The target was an HMA2 domain-containing protein from Helicobacter: MKQITKEDIKNYKITSDDLRFISKYFSIIHHSKGRIRLRVSLSLKGAISDSQINIDSILETIKSIPAILEFKFNKLIGSITILYDNNILHSNFWDEWINGENLEKIADIINEFKKEI

The starting antibody Fv, with each chain numbered sequentially, was: VH: DVQLQESGPSLVKPSQTLSLTCSVTGDSVTSESWSWIRKFPGNRLEYMGFVYDSGKLSYNPSLKSRISITRDTSKNQYYLDLNSVTTEDTATYYCANRSGSYWGQGTLVTVSA VL: DIVLTQSPATLSVTPGNSVSLSCRASQSVLSYLHWYQQKSHESPRLLIKYARLLISGIPSRFSGSGSGTDFTLSINSVETEDFGMYFCQQDLNDDLTFGGGTKLEIK

Folding the sequences together gives this model.
Amino acid sequence: MKQITKEDIKNYKITSDDLRFISKYFSIIHHSKGRIRLRVSLSLKGAISDSQINIDSILETIKSIPAILEFKFNKLIGSITILYDNNILHSNFWDEWINGENLEKIADIINEFKKEI
Amino acid sequence: DVQLQESGPSLVKPSQTLSLTCSVTGDSVTSESWSWIRKFPGNRLEYMGFVYDSGKLSYNPSLKSRISITRDTSKNQYYLDLNSVTTEDTATYYCANRSGSYWGQGTLVTVSA
Amino acid sequence: DIVLTQSPATLSVTPGNSVSLSCRASQSVLSYLHWYQQKSHESPRLLIKYARLLISGIPSRFSGSGSGTDFTLSINSVETEDFGMYFCQQDLNDDLTFGGGTKLEIK
Repeated sequence: MKQITKEDIKNYKITSDDLRFISKYFSIIHHSKGRIRLRVSLSLKGAISDSQINIDSILETIKSIPAILEFKFNKLIGSITILYDNNILHSNFWDEWINGENLEKIADIINEFKKEI
Repeated sequence: DVQLQESGPSLVKPSQTLSLTCSVTGDSVTSESWSWIRKFPGNRLEYMGFVYDSGKLSYNPSLKSRISITRDTSKNQYYLDLNSVTTEDTATYYCANRSGSYWGQGTLVTVSA
Repeated sequence: DIVLTQSPATLSVTPGNSVSLSCRASQSVLSYLHWYQQKSHESPRLLIKYARLLISGIPSRFSGSGSGTDFTLSINSVETEDFGMYFCQQDLNDDLTFGGGTKLEIK
């Protein structure tokens, strides 16, 4: 019920634990340079209620990154499509994240971009 | 606002351990990655190492046998220990976050007999 | 070890002219190449992240380009406050390294 403000997003720090949570419940449908499509697990809602993860803050933080050109969530089929500037944010950023690799570095990258807002 | 401040000795003798403290205000030492960098005479910069928010460490391979980076969450500080120093370790030492957006003012450490 | 080679080592320029500084990596660092300025008696200042992203508060006369192994920092119409050292830095992996620097000085 609490609305997430731009100031709330600005103050939220992404952690490697946040990213590990995401990597468990999202999978790659298709990934080409500059475009990634993700499947959202049906178990995500239950997993959110059992954790202290603020999924809305995580998703809004990702959407606010300057390298993100489009972010589309289709709740009906449980998919997310992201268009991004591959010259700024290399495609391996997504592959490593979703595969659960180098999550500390991925968190730093996200938080660094957030400081640019 | 995030601020970083180095503290520690300005003179260390060869073979001793150089120990520095970085005090962090405006951010938690466990919610970001923190690093140590040094600048040698002649304006060469060297990245010494850093600690991730998770506590995972990374050290410059040339220093790995001598360096230790640790954190104290209750004091919101992180530390550099550099063992067995020589005169070649004379430099200005900086603390900074890993992304490079926040830097301390630097502290000159001279290693001399 | 990823070695970053900056050239030239020293670049003399008259204020108002434009310059380009080179950074070459010994292997591809993708877009994980960042630029810093350091003036005498100051801490390094971050200018550019990810080869081309200008940091908030940095004058628009600064720009970056390149990917892979060859990177350029450009300063359009150099001002007297721009003189100092410039460093590139890569963080492709956990073994972060700096280039040797380019000194920008008044001609």

All structures and binding effects here were computed, and only experiments could confirm them.

The first mutant combined light-chain p.Leu30Gln and p.Leu33Phe. Leu30 had rested against target His90, while Leu33 had no lasting target contact. Predicted affinity rose, and this became the current lead. Gln30 kept the packing and added a hydrogen bond to His90, a plausible source of the gain, although Phe33 may have helped indirectly.

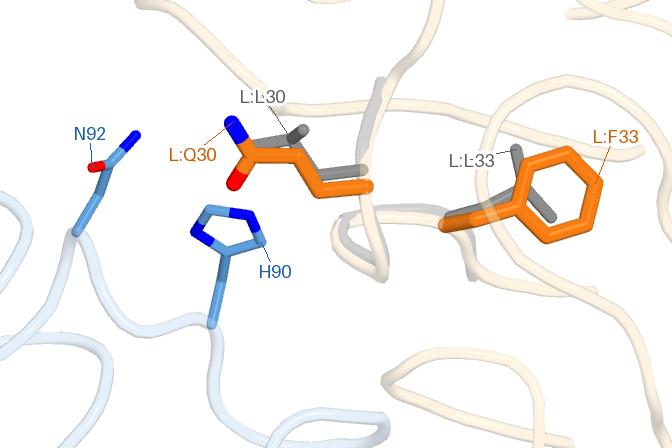
Light-chain p.Leu30Gln and p.Leu33Phe are shown with old side chains in gray, new ones in orange, and target His90 and Asn92 in blue. Dashes in these pictures mark polar contacts in a single prediction; the text goes by what most predictions agree on, which may be fewer bonds.

Next came heavy-chain p.Arg98Ser and light-chain p.Gln30Asp. Arg98 had formed a salt bridge with target Asp108, and Gln30 a hydrogen bond with target His90. The mutant was expected to be a much weaker binder than the current lead. It could not be placed reliably on the target, perhaps because serine could not replace the arginine's charge.

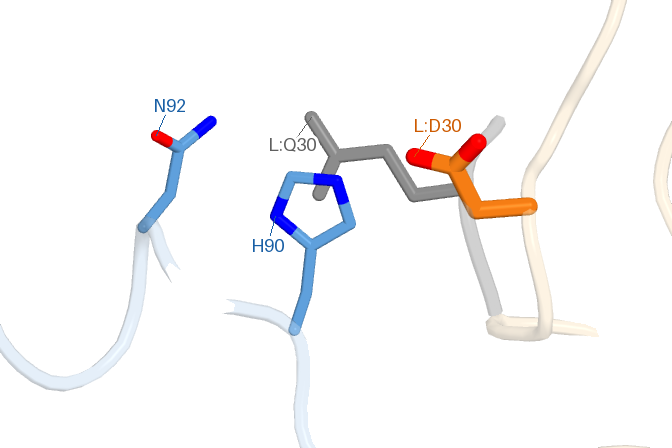
Light-chain p.Gln30Asp is shown with target His90 and Asn92.

Heavy-chain p.Glu32Thr, p.Tyr52Gly and p.Ser54Lys followed. Glu32 had formed salt bridges with target Lys13 and Lys115, Tyr52 had lain against target Glu104, Lys105 and Asp108, and Ser54 had hydrogen-bonded to Glu104. Predicted affinity fell sharply. The antibody shifted, Thr32 only grazed Glu104, Gly52 made no lasting contact, and Lys54 approached target Arg20. Lost bridges, lost packing and repulsion could all have contributed.

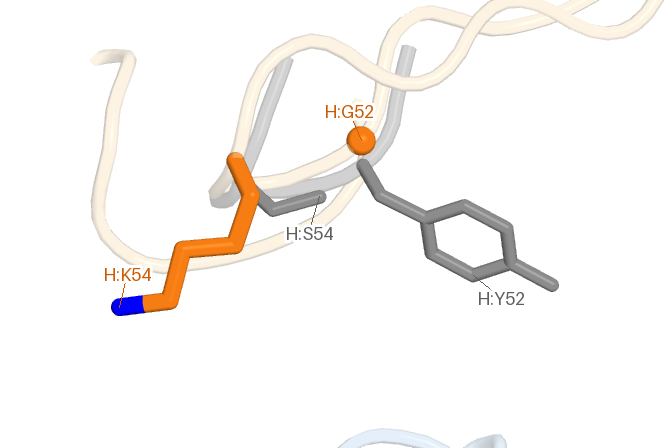
Heavy-chain p.Tyr52Gly and p.Ser54Lys are shown with the previous binder superimposed on the new pose.

Heavy-chain p.Glu32Asp and p.Ser99Leu altered the glutamate bridging target Lys13 and Lys115 and a serine touching target Glu112. This mutant was inferior by the score. Leu99 contacted target Asp108 and Glu112, while Asp32 kept only the Lys115 bridge and sat near the like-charged Asp108. Aspartate, one carbon shorter, probably could not reach both lysines.

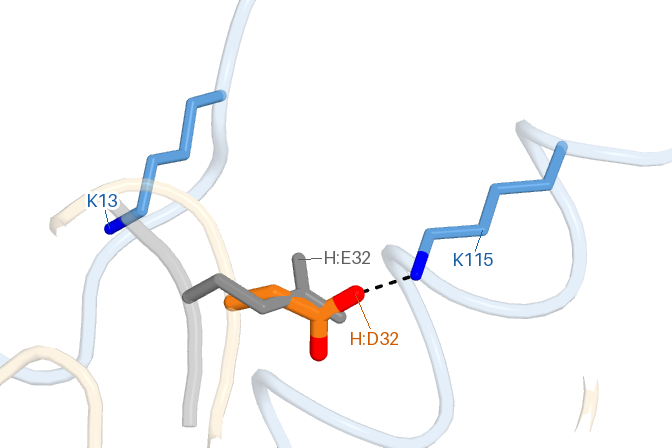
Heavy-chain p.Glu32Asp appears with target Lys13 and Lys115.

Heavy-chain p.Glu32Asp was then paired with heavy-chain p.Tyr52Arg, changing the same bridging glutamate and the ring against target Glu104, Lys105 and Asp108. The pair was predicted to destabilize the complex greatly. No dependable pose emerged, but shortening the acid and placing a positive charge near Lys105 may both have hurt.

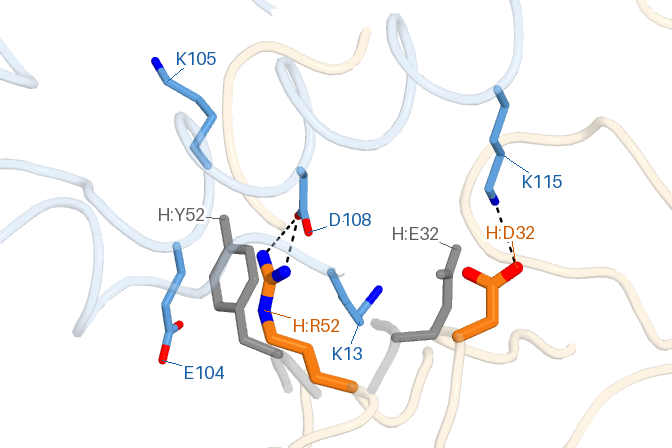
Heavy-chain p.Tyr52Arg and p.Glu32Asp appear with target Lys13, Glu104, Lys105, Asp108 and Lys115.

Heavy-chain p.Ser99Tyr and light-chain p.Gln30Leu replaced the serine beside target Glu112 and the glutamine bonded to target His90. The result was far inferior by the score. Tyr99 spread across target Asp108, Ile109 and Glu112, but Glu112 lost its salt bridge with light-chain Lys49 and its hydrogen bond with light-chain Tyr50. The ring may have crowded out these partners, and Leu30 also gave up the hydrogen bond to His90.

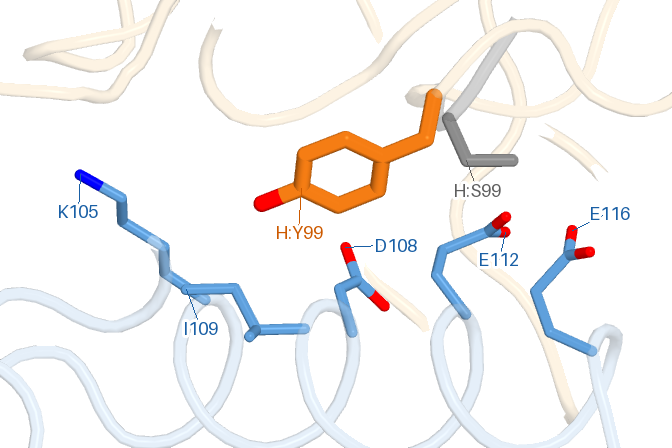
Heavy-chain p.Ser99Tyr is drawn with target Lys105, Asp108, Ile109, Glu112 and Glu116.

Another mutant carried heavy-chain p.Arg98Tyr and light-chain p.Tyr32Phe. The arginine had paired with target Asp108, and the tyrosine had leaned on target Lys105 and Ile109. Predicted affinity dropped steeply, and the binding arrangement was uncertain. Loss of the Asp108 salt bridge was again a likely cause, though the missing light-chain hydroxyl could also have mattered.

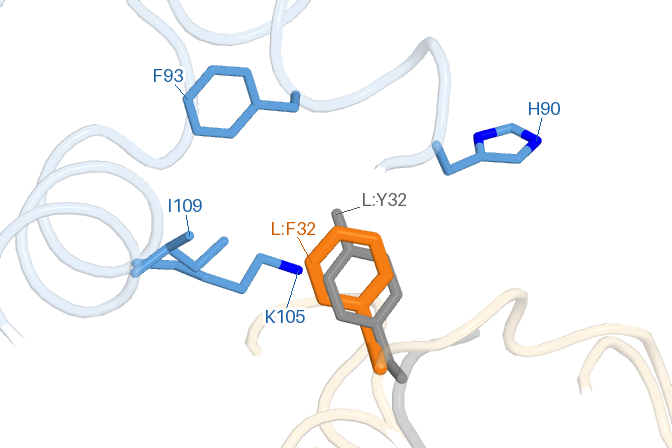
Light-chain p.Tyr32Phe is drawn with target His90, Phe93, Lys105 and Ile109.

Heavy-chain p.Glu32Leu and light-chain p.Ser31Ile changed the partner of target Lys13 and Lys115 and a serine hydrogen-bonded to the backbone of target Ile88. A far weaker binder was expected. The model gave no trustworthy contacts, but hydrocarbon side chains presumably could not sustain these polar interactions.

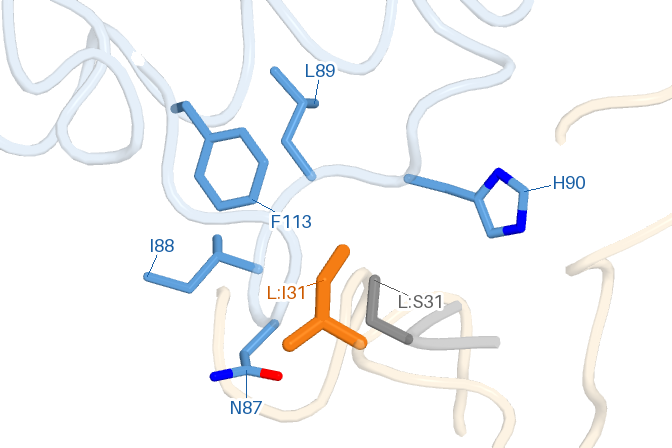
Light-chain p.Ser31Ile is shown with target Asn87, Ile88, Leu89, His90 and Phe113.

Heavy-chain p.Ser99Val came with light-chain p.Ala51Thr and p.Ser56Asn. Ser99 had touched target Glu112, Ala51 had no consistent contact, and Ser56 had just reached target Glu116. The substitutions were predicted to stabilize the complex, and all three entered the current lead. Val99 stayed against Glu112, Thr51 brushed target Asn87, and Asn56 hydrogen-bonded to Glu116 through both backbone and side chain. The longer amide plausibly helped, although it was not tested alone.

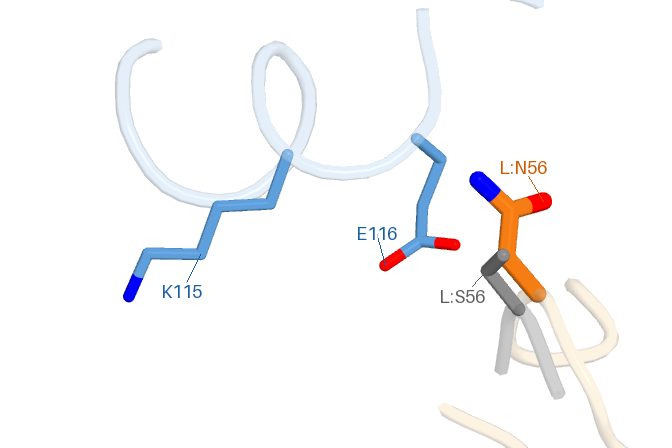
Light-chain p.Ser56Asn appears with target Lys115 and Glu116.

Heavy-chain p.Asp27Tyr and p.Ser33His came next. Asp27 had only skimmed target Lys13, whereas Ser33 had hydrogen-bonded to target Asp108. Predicted affinity fell greatly, with no reliable pose. Histidine may have been a poor substitute for a small, well-placed hydroxyl.

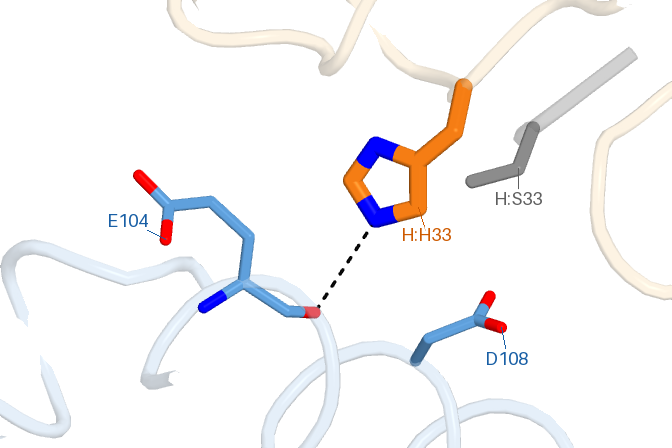
Heavy-chain p.Ser33His appears with target Glu104 and Asp108.

Heavy-chain p.Ser33Asp and light-chain p.Lys49Arg replaced the serine bonded to target Asp108 and a lysine bridging target Glu112 and Glu116. The mutant was markedly inferior by the score, and its placement was unresolved. Arginine preserved the lysine's charge, so repulsion between the new aspartate and Asp108 was the simpler, though unproven, explanation.

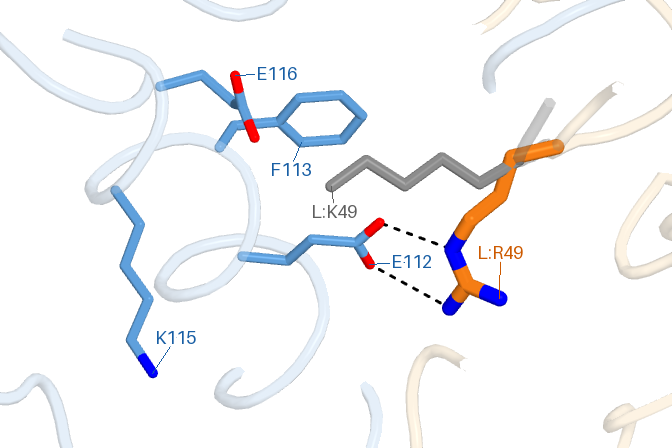
Light-chain p.Lys49Arg is drawn with target Glu112, Phe113, Lys115 and Glu116.

Light-chain p.Ile55Val and p.Asp91Ser followed. Ile55 had grazed target Glu116, while Asp91 had made a salt bridge and a backbone hydrogen bond to target Lys105. This mutant was expected to be a stronger binder and became the current lead. Val55 still grazed Glu116, and Ser91 scarcely met Lys105. Heavy-chain Ser31 and Arg98 gained packing against target Lys13 and Asp108, respectively, but the contacts did not clearly explain the improvement.

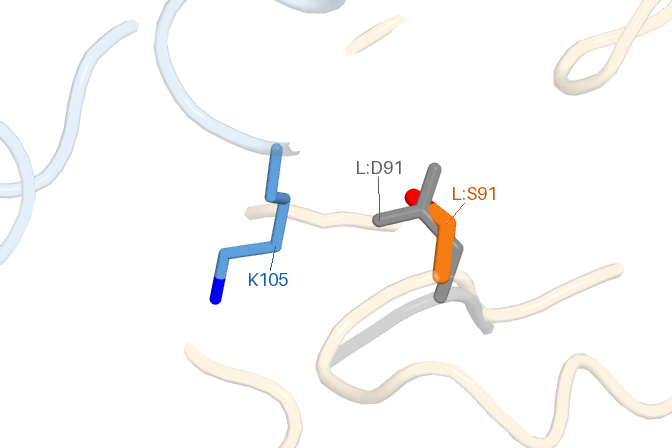
Light-chain p.Asp91Ser is drawn with target Lys105.

Heavy-chain p.Ser33Tyr was combined with light-chain p.Lys49Asn and p.Val55Lys. Ser33 had bonded to target Asp108, Lys49 had held target Glu116 and the backbone of target Glu112, and Val55 had brushed Glu116. Predicted affinity fell. Tyr33 lay against Asp108 and bonded to the backbone of target Glu104, Asn49 hardly reached Glu112, and Lys55 took over the Glu116 salt bridge. These contacts apparently did not repay those lost.

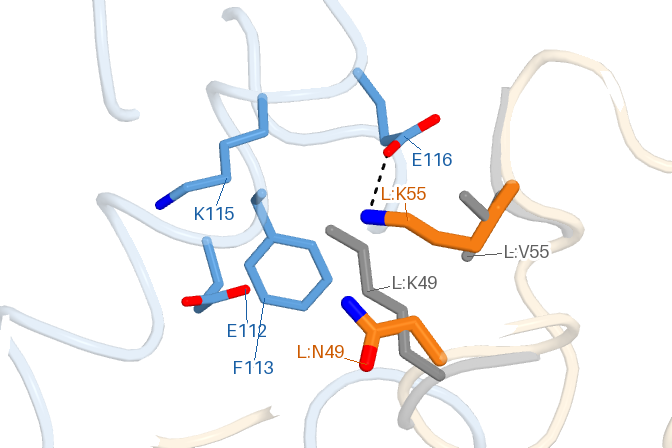
Light-chain p.Lys49Asn and p.Val55Lys are shown with target Glu112, Phe113, Lys115 and Glu116.

Heavy-chain p.Glu32Asp and p.Ser33Lys changed the glutamate between target Lys13 and Lys115 and the serine at target Asp108. They were predicted to destabilize the complex severely. Lys33 formed a salt bridge with Asp108, but Asp32 again missed Lys13, and heavy-chain Ser31, Tyr52 and Arg98 each lost some packing. The new charge pair probably came at its neighbors' expense.

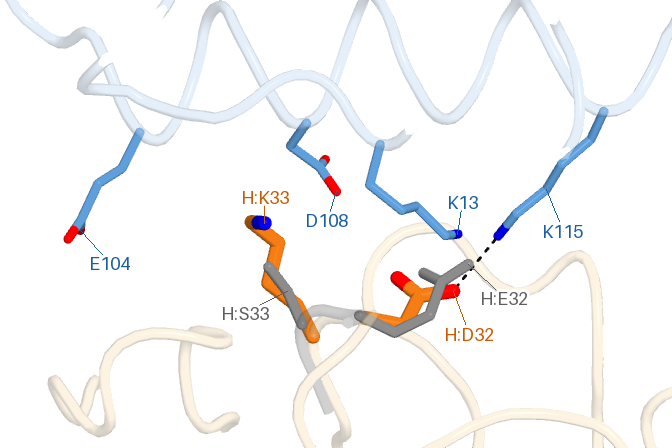
Heavy-chain p.Glu32Asp and p.Ser33Lys are shown with target Lys13, Glu104, Asp108 and Lys115.

Heavy-chain p.Val99His accompanied light-chain p.Gln30Pro and p.Tyr50Phe. Val99 had lightly touched target Glu112, Gln30 had rested on target His90, and Tyr50 had covered target Ile88, Ile109, Glu112 and Phe113. A weaker binder was expected. Pro30 and Phe50 kept those contacts, and His99 added a hydrogen bond to target Asp108, so the contacts left the decline unexplained.

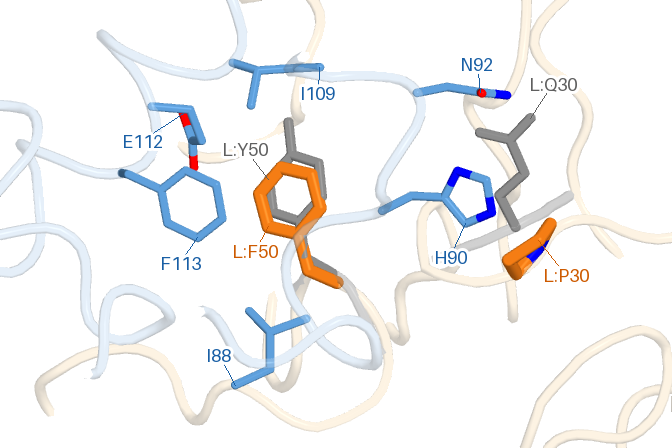
Light-chain p.Tyr50Phe and p.Gln30Pro appear with target Ile88, His90, Asn92, Ile109, Glu112 and Phe113.

Heavy-chain p.Ser33Gly and p.Tyr52Gln replaced the serine bonded to target Asp108 and the ring against target Glu104 and Lys105. The mutant was far inferior by the score. Gly33 lost the hydrogen bond, Gln52 packed only against Glu104, and heavy-chain Glu32 lost its bridge to target Lys115. The hydroxyl and ring may together have held this region in place.

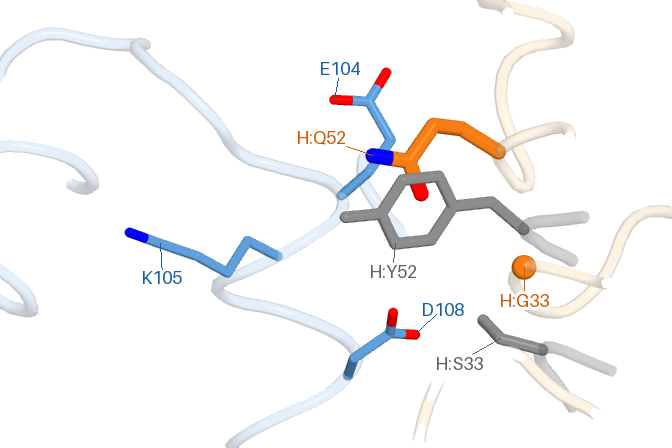
Heavy-chain p.Tyr52Gln and p.Ser33Gly appear with target Glu104, Lys105 and Asp108.

Heavy-chain p.Ser33Arg was joined by light-chain p.Ser31Ala and p.Tyr32Ser. The heavy-chain serine had bonded to target Asp108, the light-chain serine to the backbone of target Ile88 and His90, and the tyrosine had covered target Ile109. Predicted affinity fell sharply, and no convincing pose was found. Added bulk at Asp108, lost hydrogen bonds and lost ring packing were all possible causes.

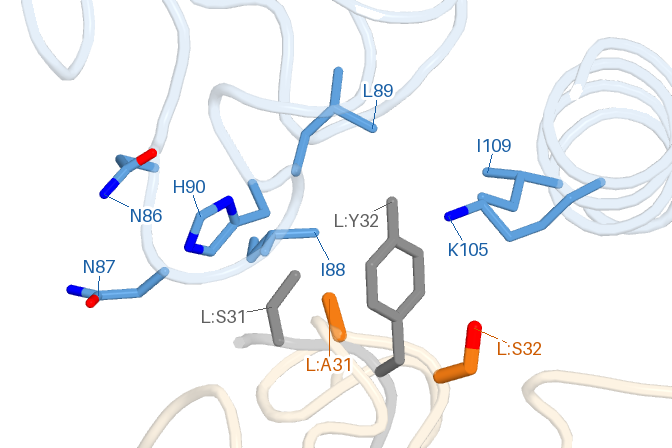
Light-chain p.Ser31Ala and p.Tyr32Ser are drawn with target residues including Ile88, His90, Lys105 and Ile109.

The best design overall was the twelfth mutant, which carried heavy-chain p.Ser99Val and light-chain p.Leu30Gln, p.Leu33Phe, p.Ala51Thr, p.Ile55Val, p.Ser56Asn and p.Asp91Ser. It was far superior to the start by the score, and its interface was predicted with confidence.

Its sequence was: VH: DVQLQESGPSLVKPSQTLSLTCSVTGDSVTSESWSWIRKFPGNRLEYMGFVYDSGKLSYNPSLKSRISITRDTSKNQYYLDLNSVTTEDTATYYCANRVGSYWGQGTLVTVSA VL: DIVLTQSPATLSVTPGNSVSLSCRASQSVQSYFHWYQQKSHESPRLLIKYTRLLVNGIPSRFSGSGSGTDFTLSINSVETEDFGMYFCQQSLNDDLTFGGGTKLEIK

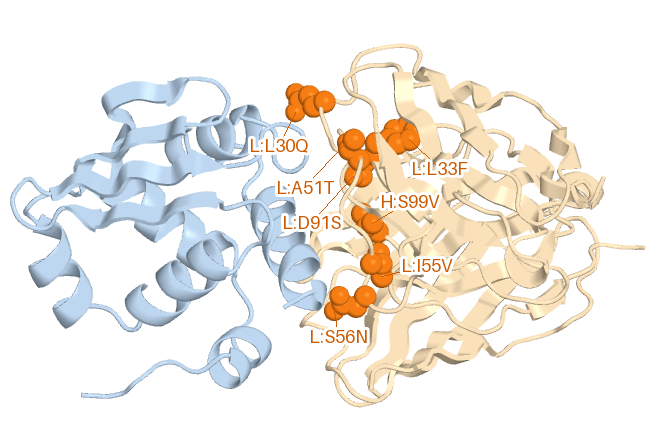
The whole final complex is shown with the target in pale blue, the binder in pale orange, and side chains that differ from the start as orange spheres.

In the heavy chain, the predictions favored keeping a glutamate at 32 to span target Lys13 and Lys115, a small hydroxyl at 33 and an arginine at 98 for target Asp108, and a tyrosine at 52 against target Glu104 and Lys105. Position 99 fared best with a compact residue such as valine.

In the light chain, they favored amides at 30 and 56 for target His90 and Glu116, a serine at 31 for the backbone around target Ile88, and a lysine at 49 beside target Glu112 and Glu116. Tyrosines at 32 and 50 together covered the hydrophobic patch of target Ile88, Ile109 and Phe113. The salt bridge from position 91 was dispensable.

The predictions disfavored shortening or neutralizing heavy-chain Glu32, replacing heavy-chain Ser33, Tyr52 or Arg98, and placing bulky residues at heavy-chain 99, even when new contacts appeared. Because every mutant carried several substitutions, each of these preferences remained an inference from combined changes.